# Nanobody design against the SynChlorMet cassette protein ScmD

A phenylalanine on a β-strand marks this site on the SynChlorMet cassette protein ScmD, sharing the surface with an isoleucine, a tryptophan and several charged residues. All structures and binding outcomes here are computed predictions about the interface, and none has been checked by experiment.

Target sequence: MIKSEDKPVRNEMLVLREEFDDWAILFDPDTGEGFGLNPVSVFVWKHLDGQNTMTEITKKVLAHFDETPENAHDEINEFVENLLKKGYAGYET

Starting nanobody: QVQLQESGGGLVQPGGSLRLSCAASGSLFRILMVGWYRQPPGKQREWVATIFRDDDTYYADSVKGRFAISRDNAKNTVYLQMNDLKPEDTAVYYCNAVVGPEQSWGQGTQVTVSS

Predicted starting complex, target first:
């Protein structure tokens, strides 16, 4: 379970493909798996750099986007936890 | 939801060629990614090739240099050109499209490579 002070880092072997309609695909060139990302998820992905805590990432999302749902904090955590389970993100030790 | 229809499968001798087609309902410009997958008899579905909206392409190692993925936006169709076919290429071939958070699969087309 991800903690508010954790600083996850994205797996740099994955390819982020930003598209013209503000969506993106997170693509694994070894397996062909593609994972669709909405604009908020793209923003979160870009901040998985080992320098931002989950709390800081959430605050940056809320500051950057004008209209976020009331449960944005939980949705961001769930998104990052899913990335961790898939091996698309991890922790620096 | 995007609907996909594969065609172009058939029986071919080793060393032969086939071109598969994946016709999409609606405009290909909204489709972020189209992939070809295959399911050999008695095995799990495996990735073959992918094309992105900007025509960038990726291939599984087993088909690299023999297969080419391309698209024709005017026909709303993605192609898989298969050359130098081998018995191990025998499978049902499926196309898959990603449109935002959604994915769509076609029904599949059989390719059989047999001497």
């Amino acid at each position: 379970m991800i903690k508010s002070e954790d600083k996850p880092v994205r797996n740099e072997m994955l390819v982020l493909r930003e598209e013209f309609d503000d969506w993106a695909i997170l693509f694994d060139p070894d397996t062909g798996e593609g994972f669709g990302l909405n604009p908020v998820s793209v923003f979160v992905w870009k901040h998985l750099d080992g320098q931002n805590t989950m709390t800081e990432i959430t605050k940056k999302v809320l500051a950057h986007f004008d209209e976020t749902p009331e449960n944005a904090h939980d949705e961001i955590n769930e998104f990052v936890e899913n990335l961790l389970k898939k091996g698309y993100a991890g922790y620096e030790t | 939801q995007v609907q996909l229809q594969e065609s172009g499968g058939g029986l071919v001798q080793p060393g032969g060629s086939l071109r598969l087609s994946c016709a999409a309902s609606g405009s290909l410009f909204r489709i972020l990614m189209v992939g070809w997958y295959r399911q050999p008899p008695g095995k799990q579905r495996e990735w073959v090739a992918t094309i992105f909206r900007d025509d960038d392409t990726y291939y599984a190692d087993s088909v690299k240099g023999r297969f080419a993925i391309s698209r024709d936006n005017a026909k709303n169709t993605v192609y898989l050109q298969m050359n130098d076919l081998k018995p191990e290429d025998t499978a049902v071939y499926y196309c898959n499209a990603v449109v935002g958070p959604e994915q769509s699969w076609g029904q599949g087309t059989q390719v059989t490579v047999s001497s």

Numbering is sequential along each chain rather than following an antibody scheme, and residues belong to the nanobody unless marked as the target's.

In the starting design, L32 and M33 of CDR1 lie against target I25. CDR2 surrounds target F27 with T50, F52 and Y58, while R53 pairs with target E19, and D54 and D56 with target R17. Framework residues Y37 and W47 meet target G32, and CDR3 reaches target W23 and I25.

## 1. L32M and D54F

Combining L32M with D54F leaves predicted affinity about the same, so the starting design remains the current lead. M32 keeps leucine's contacts with target E19 and I25 and adds target W23. F54 gives up the salt bridge to target R17 and finds no steady partner. A gain may offset a loss, or both may matter little.

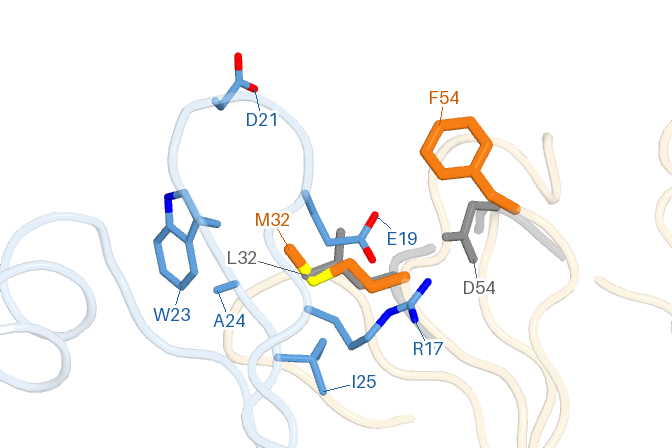
L32M and D54F near target R17, E19, W23 and I25, with old side chains gray, new ones orange and target residues blue. Dashes in these pictures mark polar contacts in a single prediction; only those that persist from model to model count as bonds in the text.

## 2. G100R

G100R in CDR3 is expected to enhance affinity, and this candidate becomes the current lead. Glycine only grazes target W23 and G36, whereas arginine lies against target W23 and forms a salt bridge with target D21. Its long, positively charged side chain suits an aromatic ring beside an acid, which apparently outweighs the contacts lost by M33 with target G34 and by F52 and V98 with target I25.

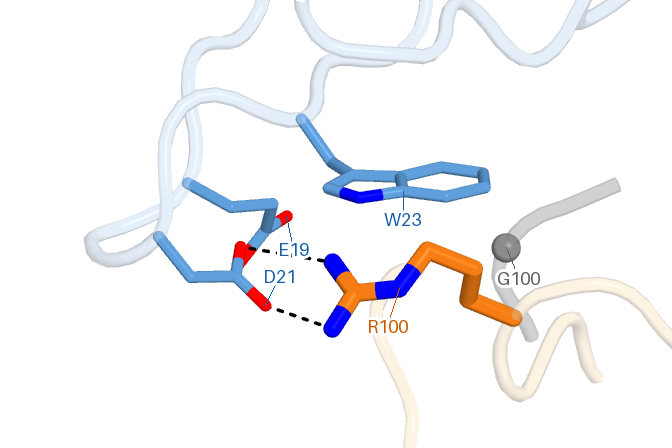
G100R with target E19, D21 and W23.

## 3. L32F

With L32F in CDR1, the candidate is about as likely to bind as the current lead, by the model, and is not kept. The ring retains target E19 and I25 and adds target R17. Elsewhere W47 gains target F27 while M33 loses target I25, suggesting an even trade.

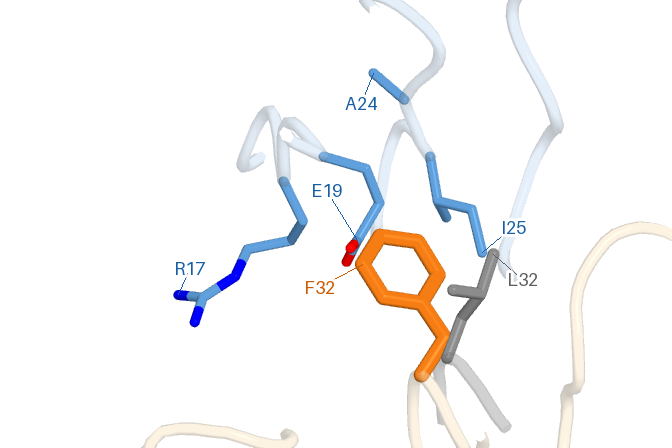
L32F with target R17, E19 and I25.

## 4. Y58L

The CDR2 substitution Y58L lowers predicted affinity. Tyrosine spans target F27 and P29, but leucine reaches only the former. W47 also loses target P29 and D30, and new contacts elsewhere with target F27 and G34 do not appear to compensate. Aromatic rings stack well against proline, which may be what leucine lacks.

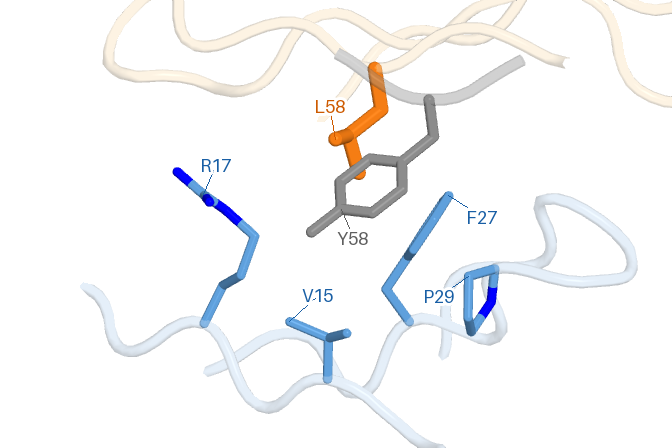
Y58L with target F27 and P29.

## 5. L32K

L32K makes no appreciable difference to predicted affinity and is set aside. Lysine preserves the contacts with target E19 and I25 and adds a salt bridge to target D21, while W47 gains target F27. Since R100 already pairs with that aspartate, another positive charge may add little.

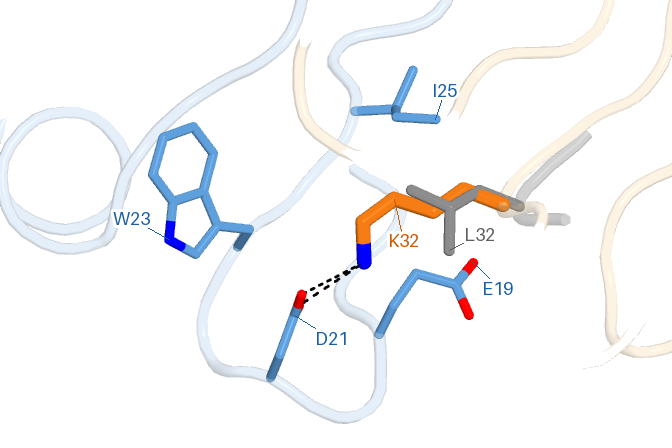
L32K with target E19, D21 and I25.

## 6. F52Y and D56T

Together, F52Y and D56T in CDR2 are expected to reduce affinity. Y52 stays against target F27 but exchanges target R17 for G34, making hydrogen bonds to the backbone of target G32 and G34. T56 loses the salt bridge to target R17.

The nanobody shifts, gaining contacts along target E33 to F35, while Y37 loses its hydrogen bond to target G32 and W47 leaves target P29 and D30. This candidate alone cannot apportion the cost between the substitutions.

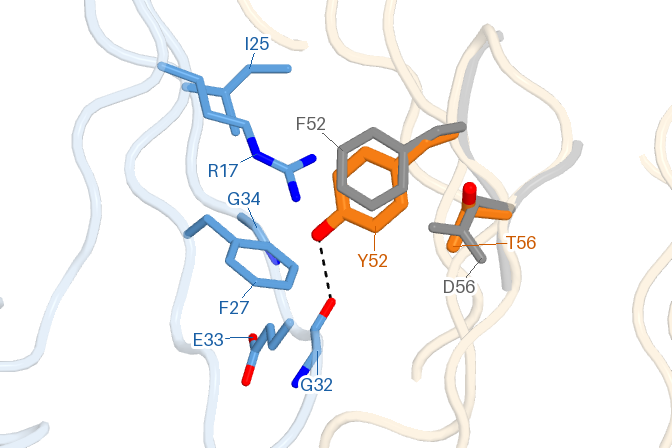
F52Y and D56T with target R17, F27, G32 and G34, the old nanobody laid onto the new pose.

## 7. F52P

F52P makes the candidate far less likely to bind, by the model. Phenylalanine touches target R17 and F27, but the proline variant cannot be placed reliably, so its contacts are unknown. Removing the aromatic ring and constraining the CDR2 backbone could both contribute.

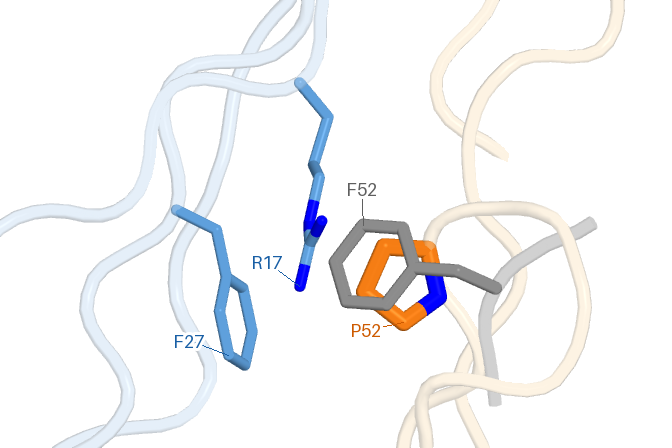
F52P with target R17 and F27.

## 8. F52Y

Predicted affinity is far lower with F52Y alone. Again, no trustworthy binding arrangement emerges. Tyrosine adds only a hydroxyl, so the space beside target R17 and F27 may not accommodate a longer, polar tip. The contacts do not explain why the loss is smaller when D56T is also present.

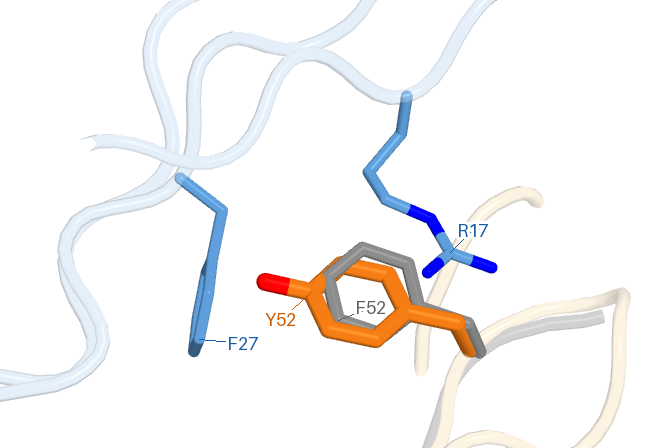
F52Y laid onto the earlier design's pose, with target R17 and F27.

## 9. E102D

E102D in CDR3 leaves predicted affinity essentially unchanged. Neither acid makes steady contact with the target, consistent with a position that contributes little. The current lead still carries only G100R.

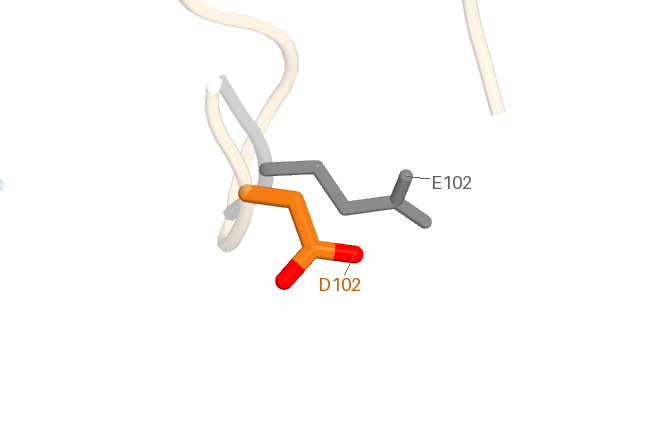
E102D, with no target residue close enough to be drawn.

## 10. D55G and P101D

A candidate with D55G in CDR2 and P101D in CDR3 is more likely to bind, by the model, and becomes the current lead. Position 55 has no steady target contact before or after. D101 rests against target W23, where proline has no lasting contact in the preceding lead. F29 also gains target F20, and V98 regains target I25. Altered loop flexibility may improve the fit, but neither substitution can be credited separately.

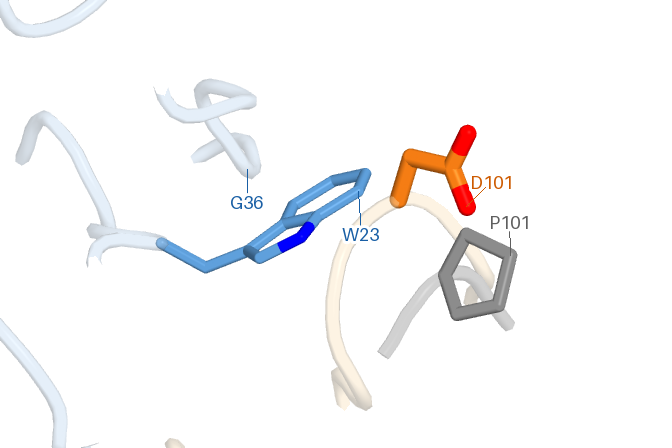
P101D with target W23 and G36.

## 11. F52V and V98F

Pairing F52V with V98F is expected to reduce affinity sharply. V52 keeps target R17 but loses target F27. In CDR3, F98 retains target I25 and adds target G34, while Y58 gains a hydrogen bond to target R17. The lost aromatic contact is a plausible cause, although the pair does not isolate it.

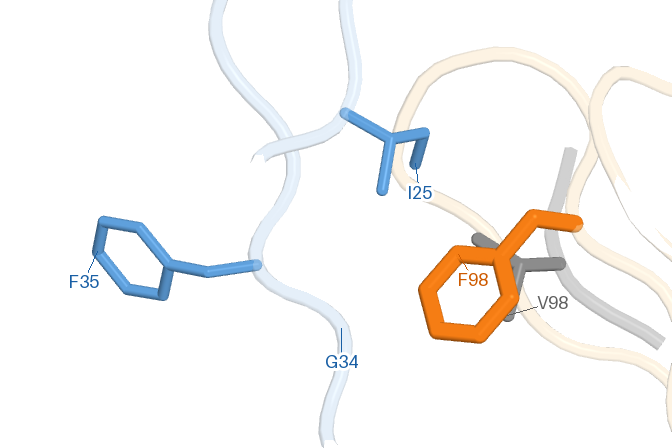
V98F with target I25, G34 and F35.

## 12. Y58E

With Y58E, predicted affinity is lower. Like leucine, glutamate keeps target F27 and misses target P29. W47 also loses that proline, R53 its salt bridge to target E19, and F29 its contact with target F20. L32 picks up target F20 and Q103 forms a hydrogen bond to the backbone of target G34, apparently without making up the difference.

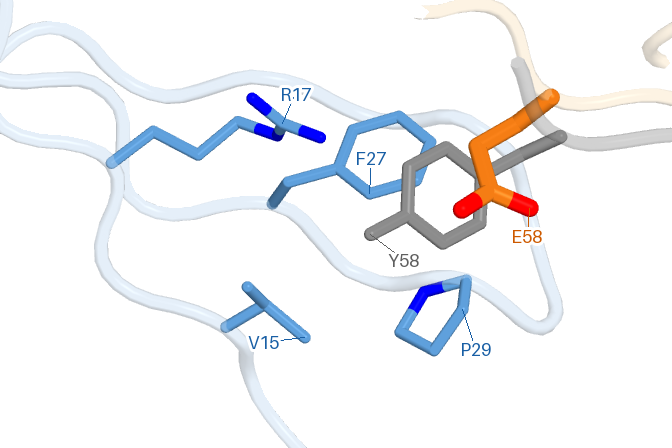
Y58E with target F27 and P29.

## 13. Y58V

Y58V leaves the candidate less likely to bind, by the model. Valine touches target F27 but not P29, F29 loses target F20, and Q103 again bonds to the backbone of target G34. Leucine, glutamate and valine all miss the target's proline, which suggests that tyrosine's reach and flat face matter.

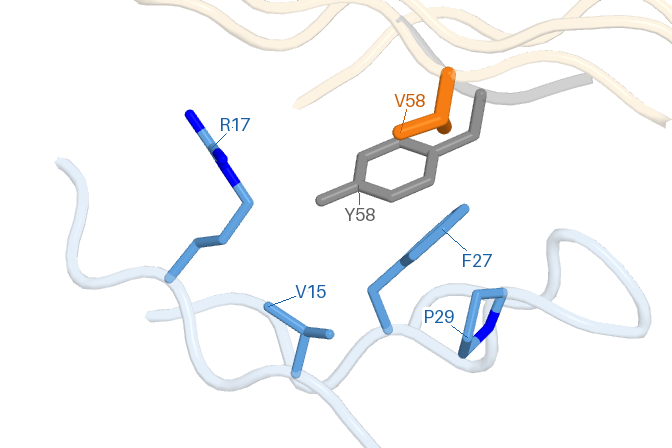
Y58V with target F27 and P29.

## 14. F52V

On its own, F52V gives a far lower predicted affinity. Valine keeps target R17 and exchanges target F27 for I25, while V98 loses target I25 and R53 settles against target E19. A large loss therefore occurs without V98F, probably because a short branched side chain cannot replace the ring-to-ring contact with target F27.

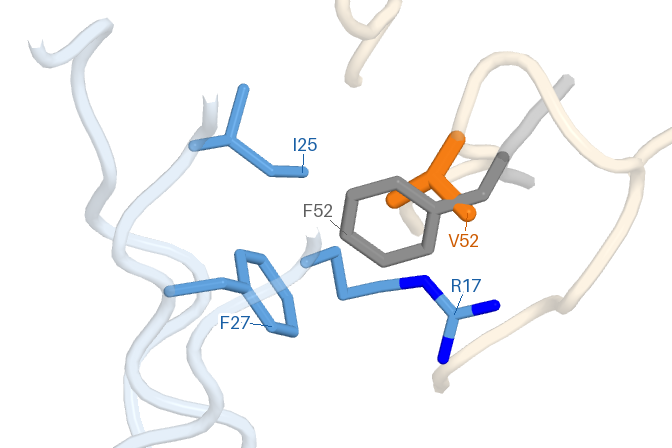
F52V with target R17, I25 and F27.

## 15. R100F

R100F is expected to reduce affinity, so arginine stays. Phenylalanine holds on to target W23 and adds target F20, but cannot form the salt bridge with target D21. Charge pairing seems more valuable here than extra aromatic contact.

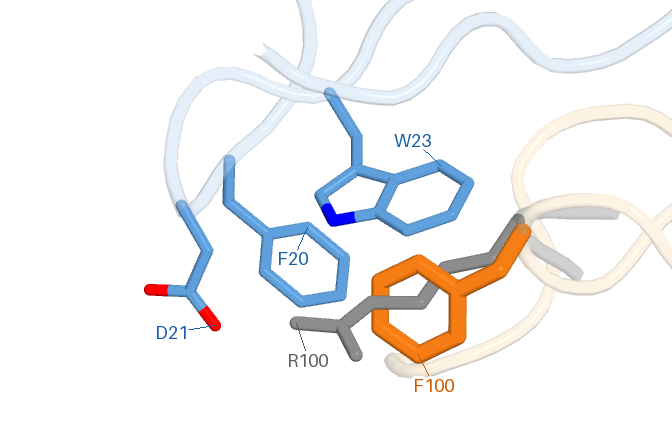
R100F with target F20, D21 and W23.

## 16. L32F

L32F, now made alongside D55G and P101D, raises predicted affinity and joins the current lead. Beyond leucine's contacts with target E19 and I25, the ring reaches target F20 and W23, although F29 loses target F20. In candidate 3 the same substitution reaches target R17 instead and is neutral. The intervening loop changes may allow it to settle among the target's aromatic residues.

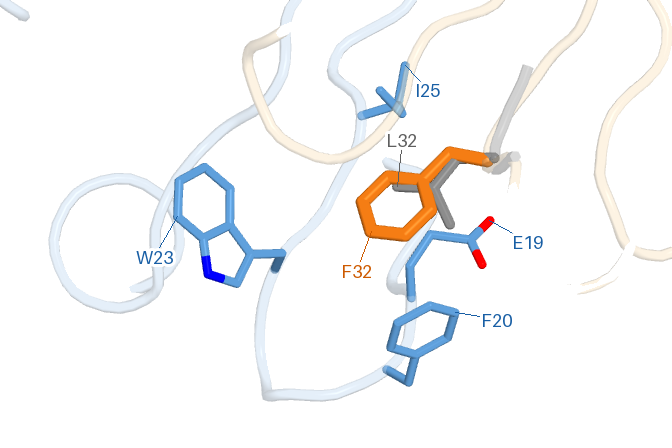
L32F with target E19, F20, W23 and I25.

## 17. F32L and R53G

Predicted affinity is lower when F32L is combined with R53G, and the current lead stands. L32 touches only target E19, giving up target F20, W23 and I25. In CDR2, G53 loses both the salt bridge to target E19 and the contact with target F20. The reversal at position 32 is already expected to cost affinity, so the share due to R53G is uncertain.

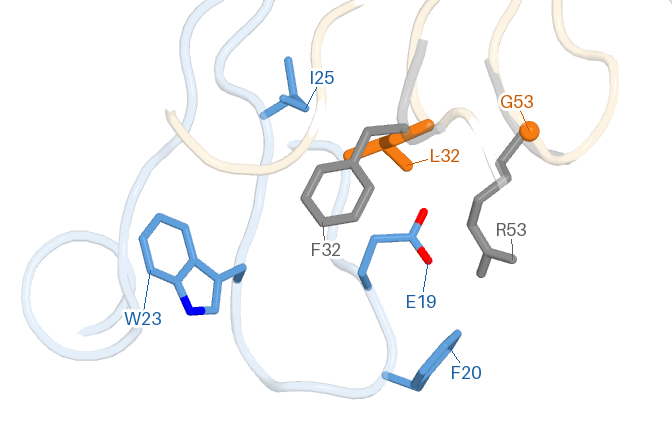
F32L and R53G with target E19, F20, W23 and I25.

## The resulting design and what the target favors

Candidate 16 is the best overall, carrying L32F, D55G, G100R and P101D. By the model it is far more likely to bind than the starting nanobody, though its interface is predicted with only moderate confidence.

Final sequence: QVQLQESGGGLVQPGGSLRLSCAASGSLFRIFMVGWYRQPPGKQREWVATIFRDGDTYYADSVKGRFAISRDNAKNTVYLQMNDLKPEDTAVYYCNAVVRDEQSWGQGTQVTVSS

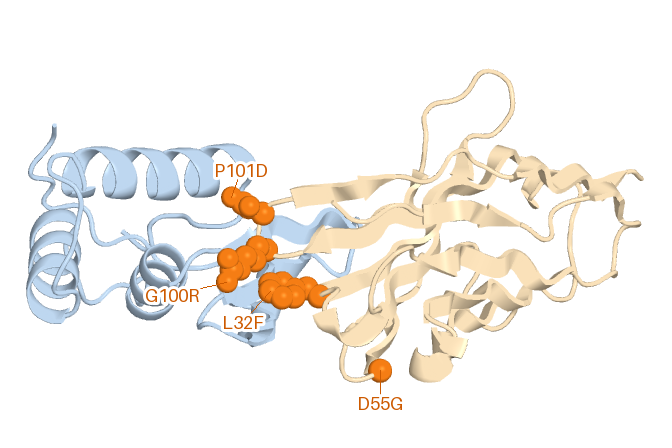
The whole final complex, with the target pale blue, the nanobody pale orange and side chains that differ from the start shown as orange spheres.

The predictions favor aromatic side chains over the target's hydrophobic surface: F52 against target F27, Y58 across target F27 and P29, and F32 among target F20, W23 and I25. The benefit of F32 appears only with G55 and D101 present, and those are supported only as a pair.

Around these rings, the predictions favor complementary charges, most clearly R100 beside target D21 and W23. R53 pairs with target E19, and D54 and D56 with target R17, though none is tested alone. M33, Y37, W47, T50 and V98 complete the interface, with their individual value also untested.

The changes to avoid, by the model, are proline, valine or even tyrosine at position 52, side chains at position 58 that fall short of target P29, and trading the positive charge at position 100 for a neutral ring.